This site on the DNA/RNA-binding protein Alba poses a problem of mixed chemistry. Its helices present methionine, leucine and phenylalanine alongside glutamine and arginine, and the adjoining loops add prolines and charged residues. A binder, here a nanobody, has to cover nonpolar surface without leaving polar groups cut off from both water and a partner.

Target sequence: MAQAIPDVTENANKPNTQQKPKDRDNFIYIGKKPTMSYVLAVMTQIQGGATDLHIKARGKNISRAVDVAEVVRNRFAQDMSRRISIDTETVEDKAKNKLNVSTIDIRLTK

Starting nanobody: QVQLQESGGGLVQPGGSLRLSCAASGFTISNSTMNWVRQAPGEGREWVSSIEVSEGKTYYADSVKGRFTIARDNVKNTLYLLMDSLKSDDTAVYYCARLDSSLSGSGNPQISWGQGTQVTVSS

Predicted structure:
Amino acid sequence: MAQAIPDVTENANKPNTQQKPKDRDNFIYIGKKPTMSYVLAVMTQIQGGATDLHIKARGKNISRAVDVAEVVRNRFAQDMSRRISIDTETVEDKAKNKLNVSTIDIRLTK
Amino acid sequence: QVQLQESGGGLVQPGGSLRLSCAASGFTISNSTMNWVRQAPGEGREWVSSIEVSEGKTYYADSVKGRFTIARDNVKNTLYLLMDSLKSDDTAVYYCARLDSSLSGSGNPQISWGQGTQVTVSS
Repeated sequence: MAQAIPDVTENANKPNTQQKPKDRDNFIYIGKKPTMSYVLAVMTQIQGGATDLHIKARGKNISRAVDVAEVVRNRFAQDMSRRISIDTETVEDKAKNKLNVSTIDIRLTK
Repeated sequence: QVQLQESGGGLVQPGGSLRLSCAASGFTISNSTMNWVRQAPGEGREWVSSIEVSEGKTYYADSVKGRFTIARDNVKNTLYLLMDSLKSDDTAVYYCARLDSSLSGSGNPQISWGQGTQVTVSS
């Protein structure tokens, strides 16, 4: 799957085939790739008919999520509104420690 | 209407080189963000490279950085991907895509895709 555009499936945080829940079609998770790769993923969803989608990120990737949303809104899909939520999630590092991280959910709607 | 036609794919040995072309018609690439995206067998689409054509600003996926070069020729209205040091992992169908701004007030999304050209890197 293109890491930005799931093949009805999943991104860097993967794993599994038959029973694995695929990434929701209207959710785009921002990681370490350049901003334009995520912009293309968002625009692909919009071209496929999405009128309500979420750009989501954690920690240091939050800045990129804002960049993605604002590039999309200002250059490519100017009729979409945005609504922003922030929150905290517990995640597990490689040593299986639990950590609290900041999250953002930027919802784009027509 | 907007059309994108890729060419230049083929079979190449590891370490080899190819140049892909994408001839554009129905719009002028000079005002667009142009992209290469690839899809390997059984996988989703993977973004490869982009160029903001008016400024010449380029972007690359980490997996191709230093090996691939995106370029354009505004006179021929053509986008290129110069691929060097090819590896088996580069085997995929390569698509050209146009990303352009929506019209003010209309809001229509503006992605146009080419038909793709096959690149096969055989060991």

Every structure here is modelled, and every verdict on binding is a prediction drawn from the modelled interface, not a measurement. Numbering runs sequentially along each chain and follows no antibody scheme. Each round makes its replacements in the template, meaning the best design so far, and is judged against it. The first template is the starting nanobody, which has no reliable placement on Alba.

## Round 1: D100E

D100E, in the binder's CDR3, is predicted to be harmless, with no real gain. Glutamate keeps the negative charge and extends it by one methylene. Neither version can be placed on the target with confidence, so there are no contacts to compare, and the template stays.

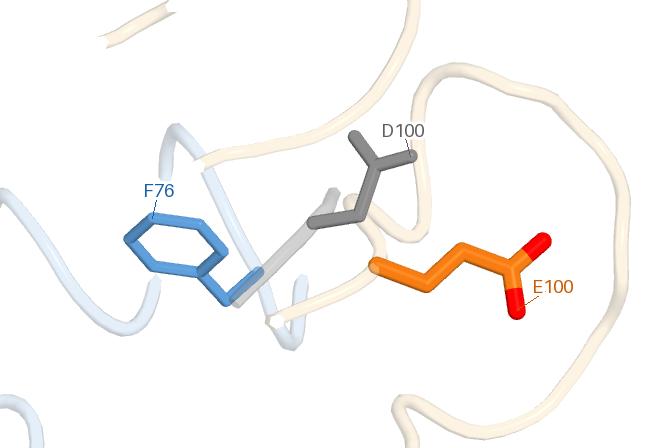
D100E near target F76, with the old side chain in gray, the new one in orange and the target residue in blue. Throughout, dashed lines are the polar contacts of just the one model drawn; the description keeps to bonds found in a majority of the models.

## Round 2: D100G

At the same position, D100G is predicted to be helpful. The binder now takes a credible pose, although G100 only grazes target F76. The benefit probably comes from shedding a side chain or its charge, or from the backbone freedom that glycine gives the loop. G100 enters the template.

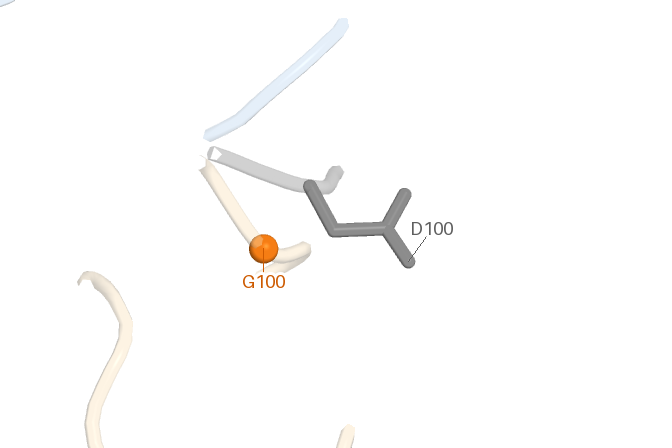
D100G, with the earlier binder superimposed on the variant's pose and no target residue near enough to draw.

## Round 3: E52D

The CDR2 replacement E52D is also predicted to help. Both acids form a salt bridge with target R75, but aspartate is shorter and the pose shifts. Binder T33 gains a hydrogen bond to R75 and binder W113 gains one to target Q47, while binder S50 loses its packing against target M36. The shorter side chain may hold the charge pair in a position that better suits its neighbours. D52 is carried forward.

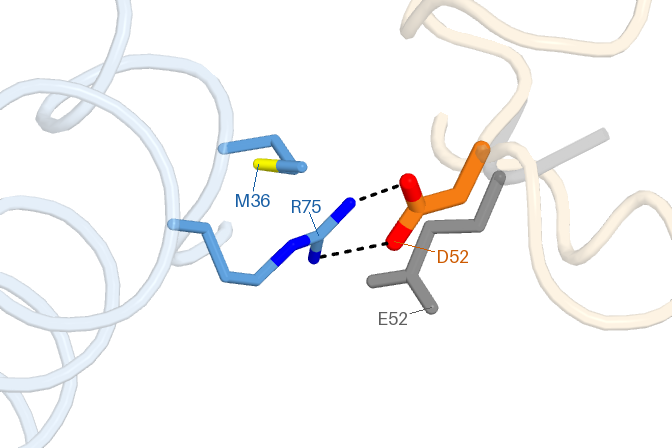
E52D beside target M36 and R75.

## Round 4: N35Q and D52Q

Together, N35Q in CDR1 and D52Q in CDR2 are predicted to be very harmful. In the template, binder N35 rests against target L40 and binder D52 pairs with target R75, whereas the variant has no dependable pose. A neutral glutamine cannot form the salt bridge, and a longer amide at 35 may crowd L40. The effects cannot be separated, and neither replacement is kept.

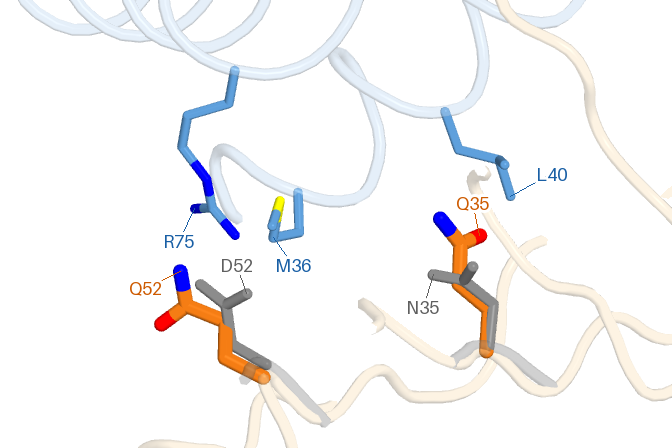
N35Q and D52Q, with the variant overlaid on the template's pose near target M36, L40 and R75.

## Round 5: S50I

S50I, in CDR2, is predicted to be harmful. Serine makes only glancing contact with target M36, while isoleucine packs against both M36 and S37. A hydrophobic side chain next to methionine looks reasonable, and the contacts do not explain the setback. The template keeps S50.

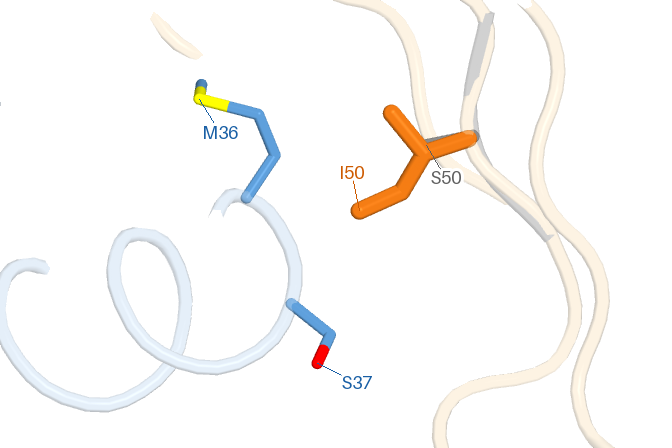
S50I beside target M36 and S37, with the earlier binder superimposed on the variant's pose.

## Round 6: T33I

In CDR1, T33I comes out as helpful in the prediction. Threonine lies against target M36 and hydrogen-bonds to target R75. Isoleucine gives up that bond and packs against target M36, R75 and F76, a group that offers plenty of nonpolar surface.

The pose also moves. Binder S50 regains M36, and binder Q110 forms a backbone hydrogen bond to target Q47 and a hydrogen bond to the backbone of F76, while binder W113 loses its bond to Q47. The gain may therefore owe as much to repositioning as to local packing. I33 joins the template.

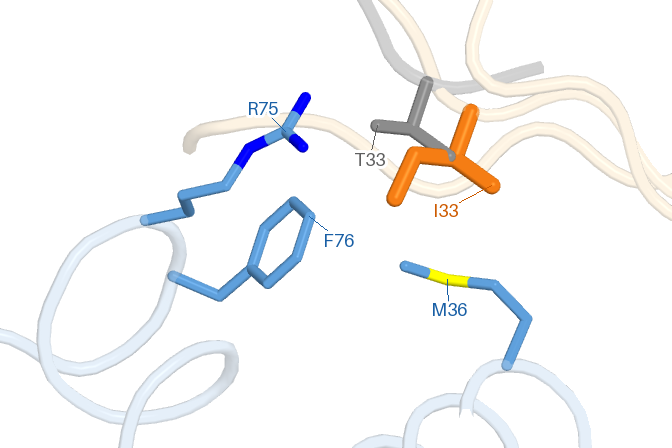
T33I among target M36, R75 and F76.

## Round 7: I111T

The prediction for I111T, in CDR3, is that it is harmful. Isoleucine packs against target M43, T44 and Q47 and makes a backbone hydrogen bond to Q47. Threonine still meets M43 and Q47 but loses T44 and the bond. Elsewhere, binder W113 picks up target L40 and binder I33 leaves target R75. A smaller, more polar side chain seems a poorer match for this stretch of helix, and I111 stays.

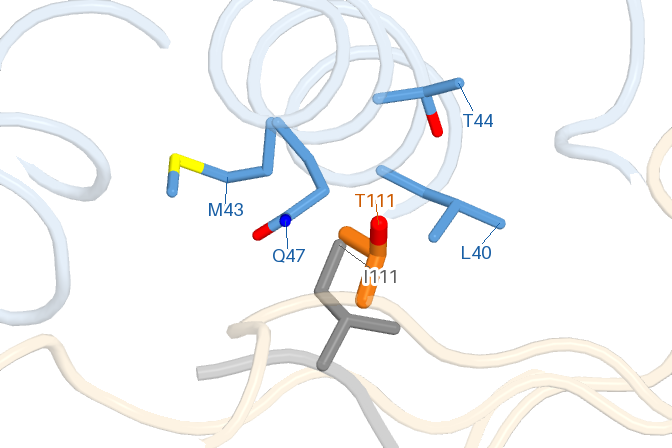
I111T with target L40, M43, T44 and Q47.

## Round 8: Y59H

Y59H, in CDR2, is predicted to do serious harm. Tyrosine covers target P34 and M36, whereas the smaller histidine ring scarcely reaches M36. The binder shifts, losing the packing of its S50 against M36 and the backbone bond from its Q110 to target Q47. This suggests that contact at position 59 steadies other parts of the interface. Y59 is retained.

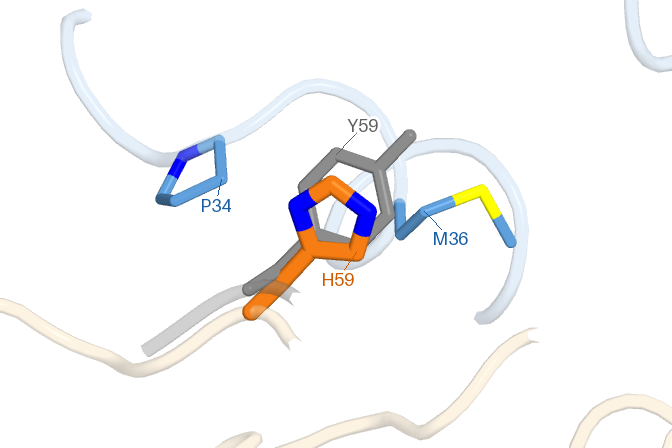
Y59H next to target P34 and M36.

## Round 9: I111W

Back in CDR3, I111W is predicted to be very harmful. Where isoleucine fits against target M43, T44 and Q47, tryptophan leaves the binder without a trustworthy pose. The indole is probably too bulky for the space, however hydrophobic it is. The template is unchanged.

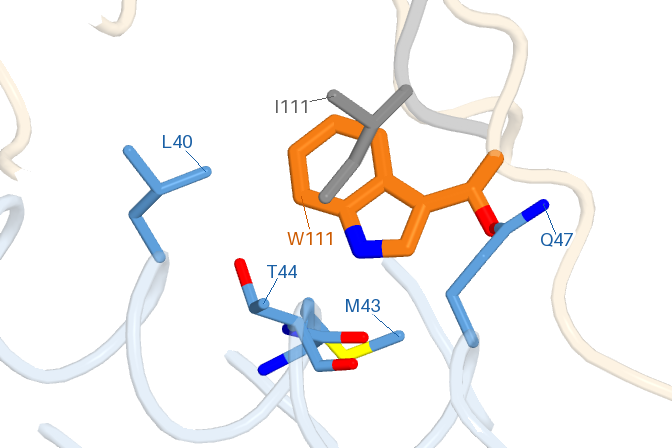
I111W with target L40, M43, T44 and Q47.

## Round 10: E55W

For E55W, in CDR2, the predicted harm is large. Both side chains only brush target R75, yet the pose changes. Binder L99 and P109 gain packing against target L40 and I46, respectively, but binder N35 leaves L40 and binder Q110 loses its hydrogen bonds to target Q47 and F76. The local contacts explain little, though added bulk or the loss of negative charge near R75 could contribute. E55 stays.

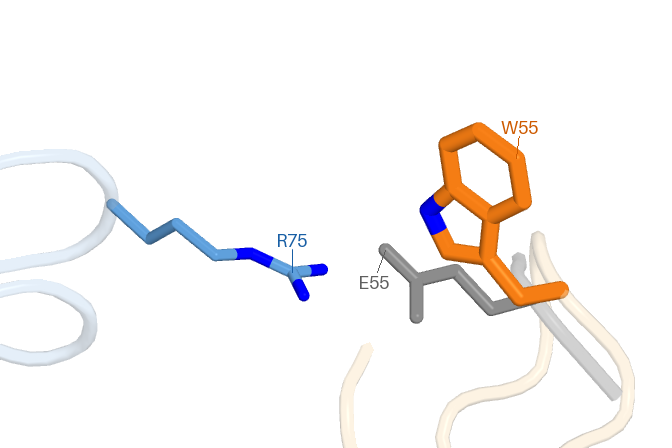
E55W near target R75.

## Round 11: N35S and G100R

The pairing of N35S in CDR1 with G100R in CDR3 is predicted to be strongly harmful. Serine hardly reaches target L40, which asparagine packs against, and the new arginine only skims target R75 and F76. As the pose shifts, binder I33 loses R75 and binder Q110 loses its backbone bond to target Q47. Thinner packing or a positive charge near R75 could each be responsible. Both replacements are dropped.

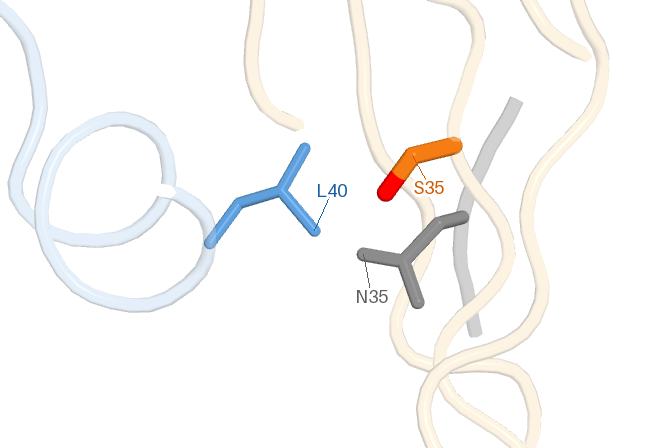
N35S beside target L40.

## Round 12: L99W and I111S

L99W and I111S, both in CDR3, are predicted to be very harmful in combination. Binder L99 sits against target M43 and F76, and binder I111 against target M43, T44 and Q47. With one enlarged and the other made small and polar, no convincing pose remains. Either change could spoil the fit around M43, and neither is adopted.

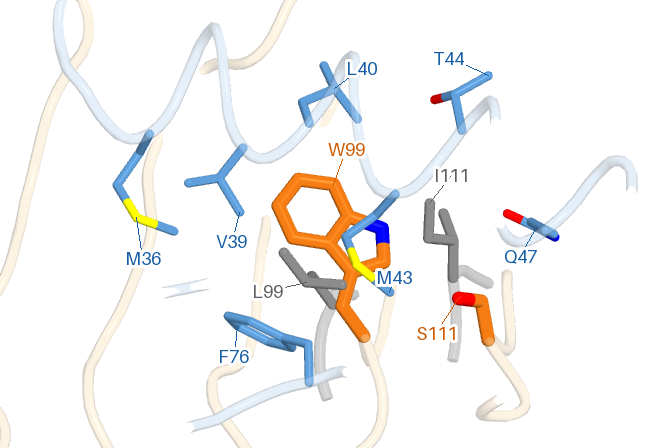
L99W and I111S with target M36, V39, L40, M43, T44, Q47 and F76.

## Round 13: G100W

G100W, in CDR3, is predicted to be harmful. Despite its size, tryptophan has only the marginal contact with target F76 that glycine has. Binder L99 gains target L40, but the backbone bond from binder Q110 to target Q47 disappears. The ring seems to disturb the loop without finding useful surface of its own, and G100 remains.

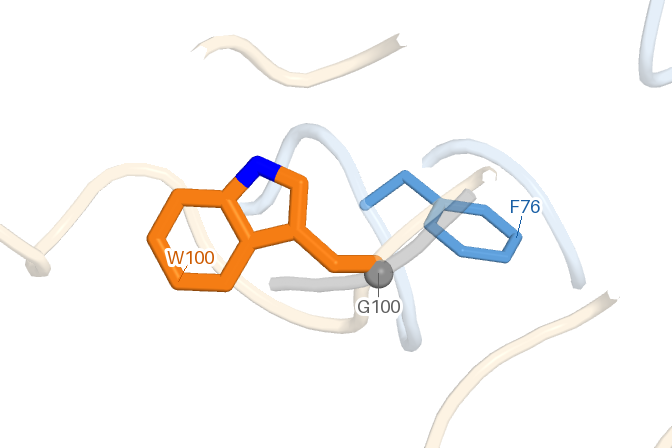
G100W near target F76.

## Round 14: Q110S and I111V

The adjacent CDR3 replacements Q110S and I111V are predicted to be helpful as a pair. Serine gives up glutamine's packing against target M43 and its bond to the target F76 backbone, and lies against target Q47 instead. Valine keeps M43 but no longer packs against target T44 or Q47. Both positions retain their backbone hydrogen bonds to Q47.

In the shifted pose, binder L99 reaches target L40, and binder S102 bonds to the F76 backbone through both its own backbone and its side chain. Smaller residues may let the loop settle more closely, though neither can be credited alone. Both pass into the template.

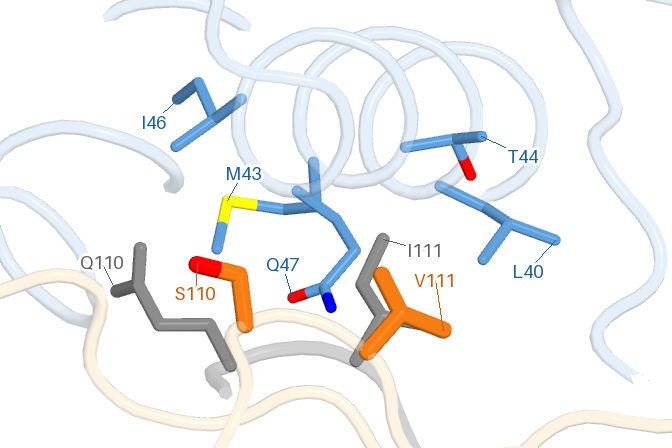
Q110S and I111V with target L40, M43, T44, I46 and Q47, the earlier binder superimposed on the variant's pose.

## Round 15: D52Y

In CDR2, D52Y is predicted to be severely harmful. Tyrosine trades the salt bridge with target R75 for packing against target M36 and R75. The binder moves, its E55 forms a salt bridge with R75, and its L103 comes away from target Q78 and D79. A charge pair made from another position apparently cannot stand in for the one at 52. D52 is kept.

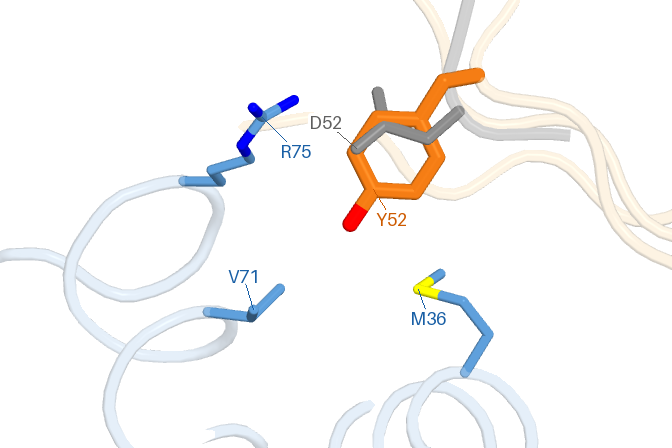
D52Y among target M36, V71 and R75.

## Round 16: V111S

V111S, in CDR3, is predicted to cause major harm. Valine packs against target M43 and holds a backbone bond to target Q47, while the serine variant cannot be placed reliably. Serine has the same backbone groups, so the likely cause is the loss of a branched, nonpolar side chain. The template keeps V111.

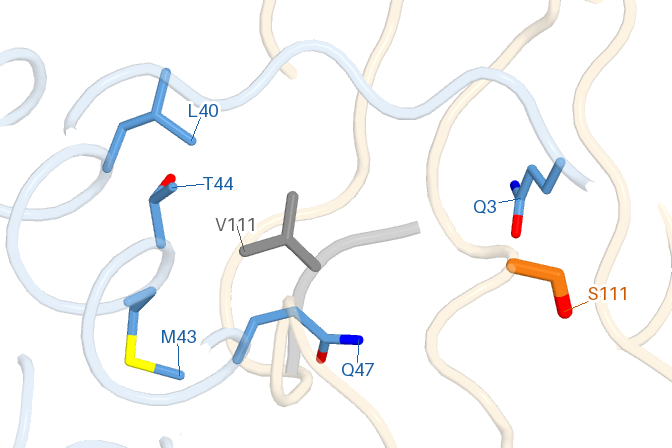
V111S, with the variant overlaid on the template's pose near target Q3, L40, M43, T44 and Q47.

## Round 17: Y59E

The CDR2 replacement Y59E is predicted to be harmless, leaving the design about level. Glutamate preserves the packing against target P34 and M36 and adds hydrogen bonds to the backbone of target T35 and M36. Binder P109 gains target M43, I46 and F76, but binder I33 loses target M36 and R75, and binder L103 loses target D79. These changes appear to cancel. Set beside the histidine result, this suggests that reaching P34 and M36 matters more than having a ring. Y59 stays.

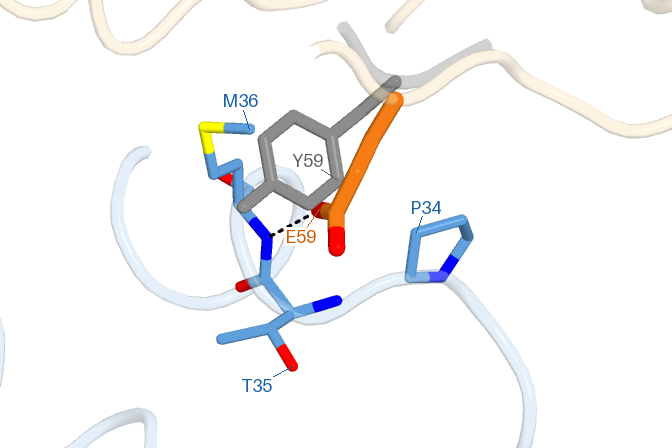
Y59E beside target P34, T35 and M36.

## Round 18: I33T

I33T, which restores the original CDR1 residue, is predicted to be neutral. Threonine keeps target M36 and exchanges packing against target R75 and F76 for a hydrogen bond to R75. Binder S102 loses its side-chain bond to the F76 backbone, but packs against target A77 and bonds to target D79. Isoleucine's earlier advantage thus seems to depend on CDR3, which has since changed. The template retains I33.

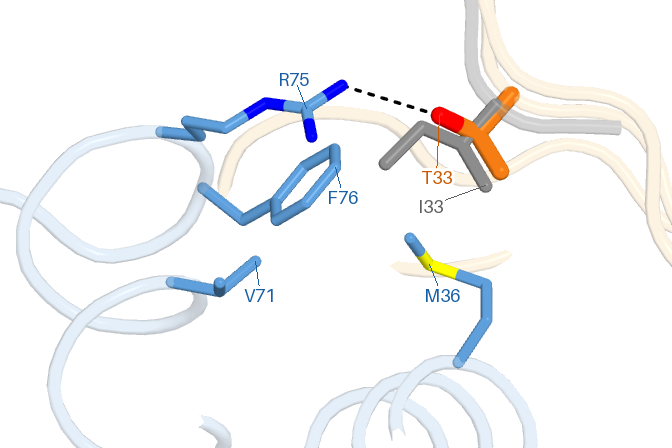
I33T among target M36, V71, R75 and F76.

## What the target wants from a binder

The best design overall is the template from round 14, which carries T33I, E52D, D100G, Q110S and I111V. It is predicted to bind far better than the starting nanobody, and its interface is modelled with confidence.

Final nanobody: QVQLQESGGGLVQPGGSLRLSCAASGFTISNSIMNWVRQAPGEGREWVSSIDVSEGKTYYADSVKGRFTIARDNVKNTLYLLMDSLKSDDTAVYYCARLGSSLSGSGNPSVSWGQGTQVTVSS

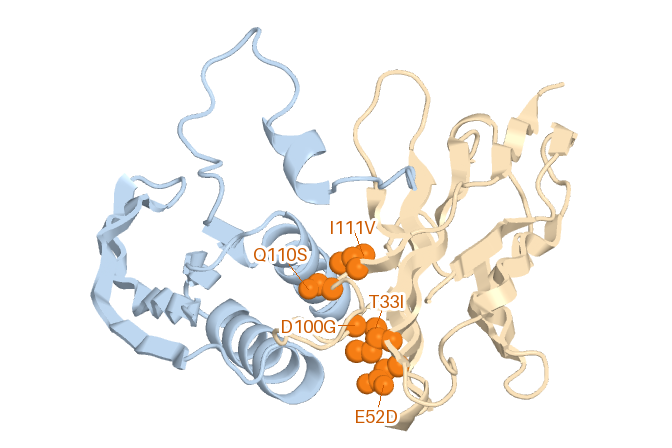
The whole final complex, with Alba in pale blue, the binder in pale orange and the side chains that differ from the start as orange spheres.

The predictions favor medium-sized aliphatic side chains over the target's nonpolar helical surface. Binder L99 covers target L40, M43 and F76, and valine or isoleucine at binder position 111 meets M43. Nearby, binder S110 and V111 make backbone hydrogen bonds to target Q47, binder S102 bonds to the F76 backbone, and binder L103 lies against target Q78 and D79. The binder's framework contributes too, with its W47 against target P34 and S37 and its W113 against target I5 and V8.

At target R75, the predictions favor a short acid at binder position 52, accompanied by a hydrogen bond from binder S54. Binder position 33 accepts isoleucine or threonine in the final setting, and position 59 wants a side chain that reaches target P34 and M36, as tyrosine and glutamate do. Glycine fares best of the residues tried at binder position 100.

In the binder, the predictions argue against losing the charge at 52, placing a polar or very large residue at 111, using histidine at 59, and adding bulk at 50, 55 or 100. Extra local packing does not guarantee a predicted gain, so each replacement is best judged by what it does to the whole interface.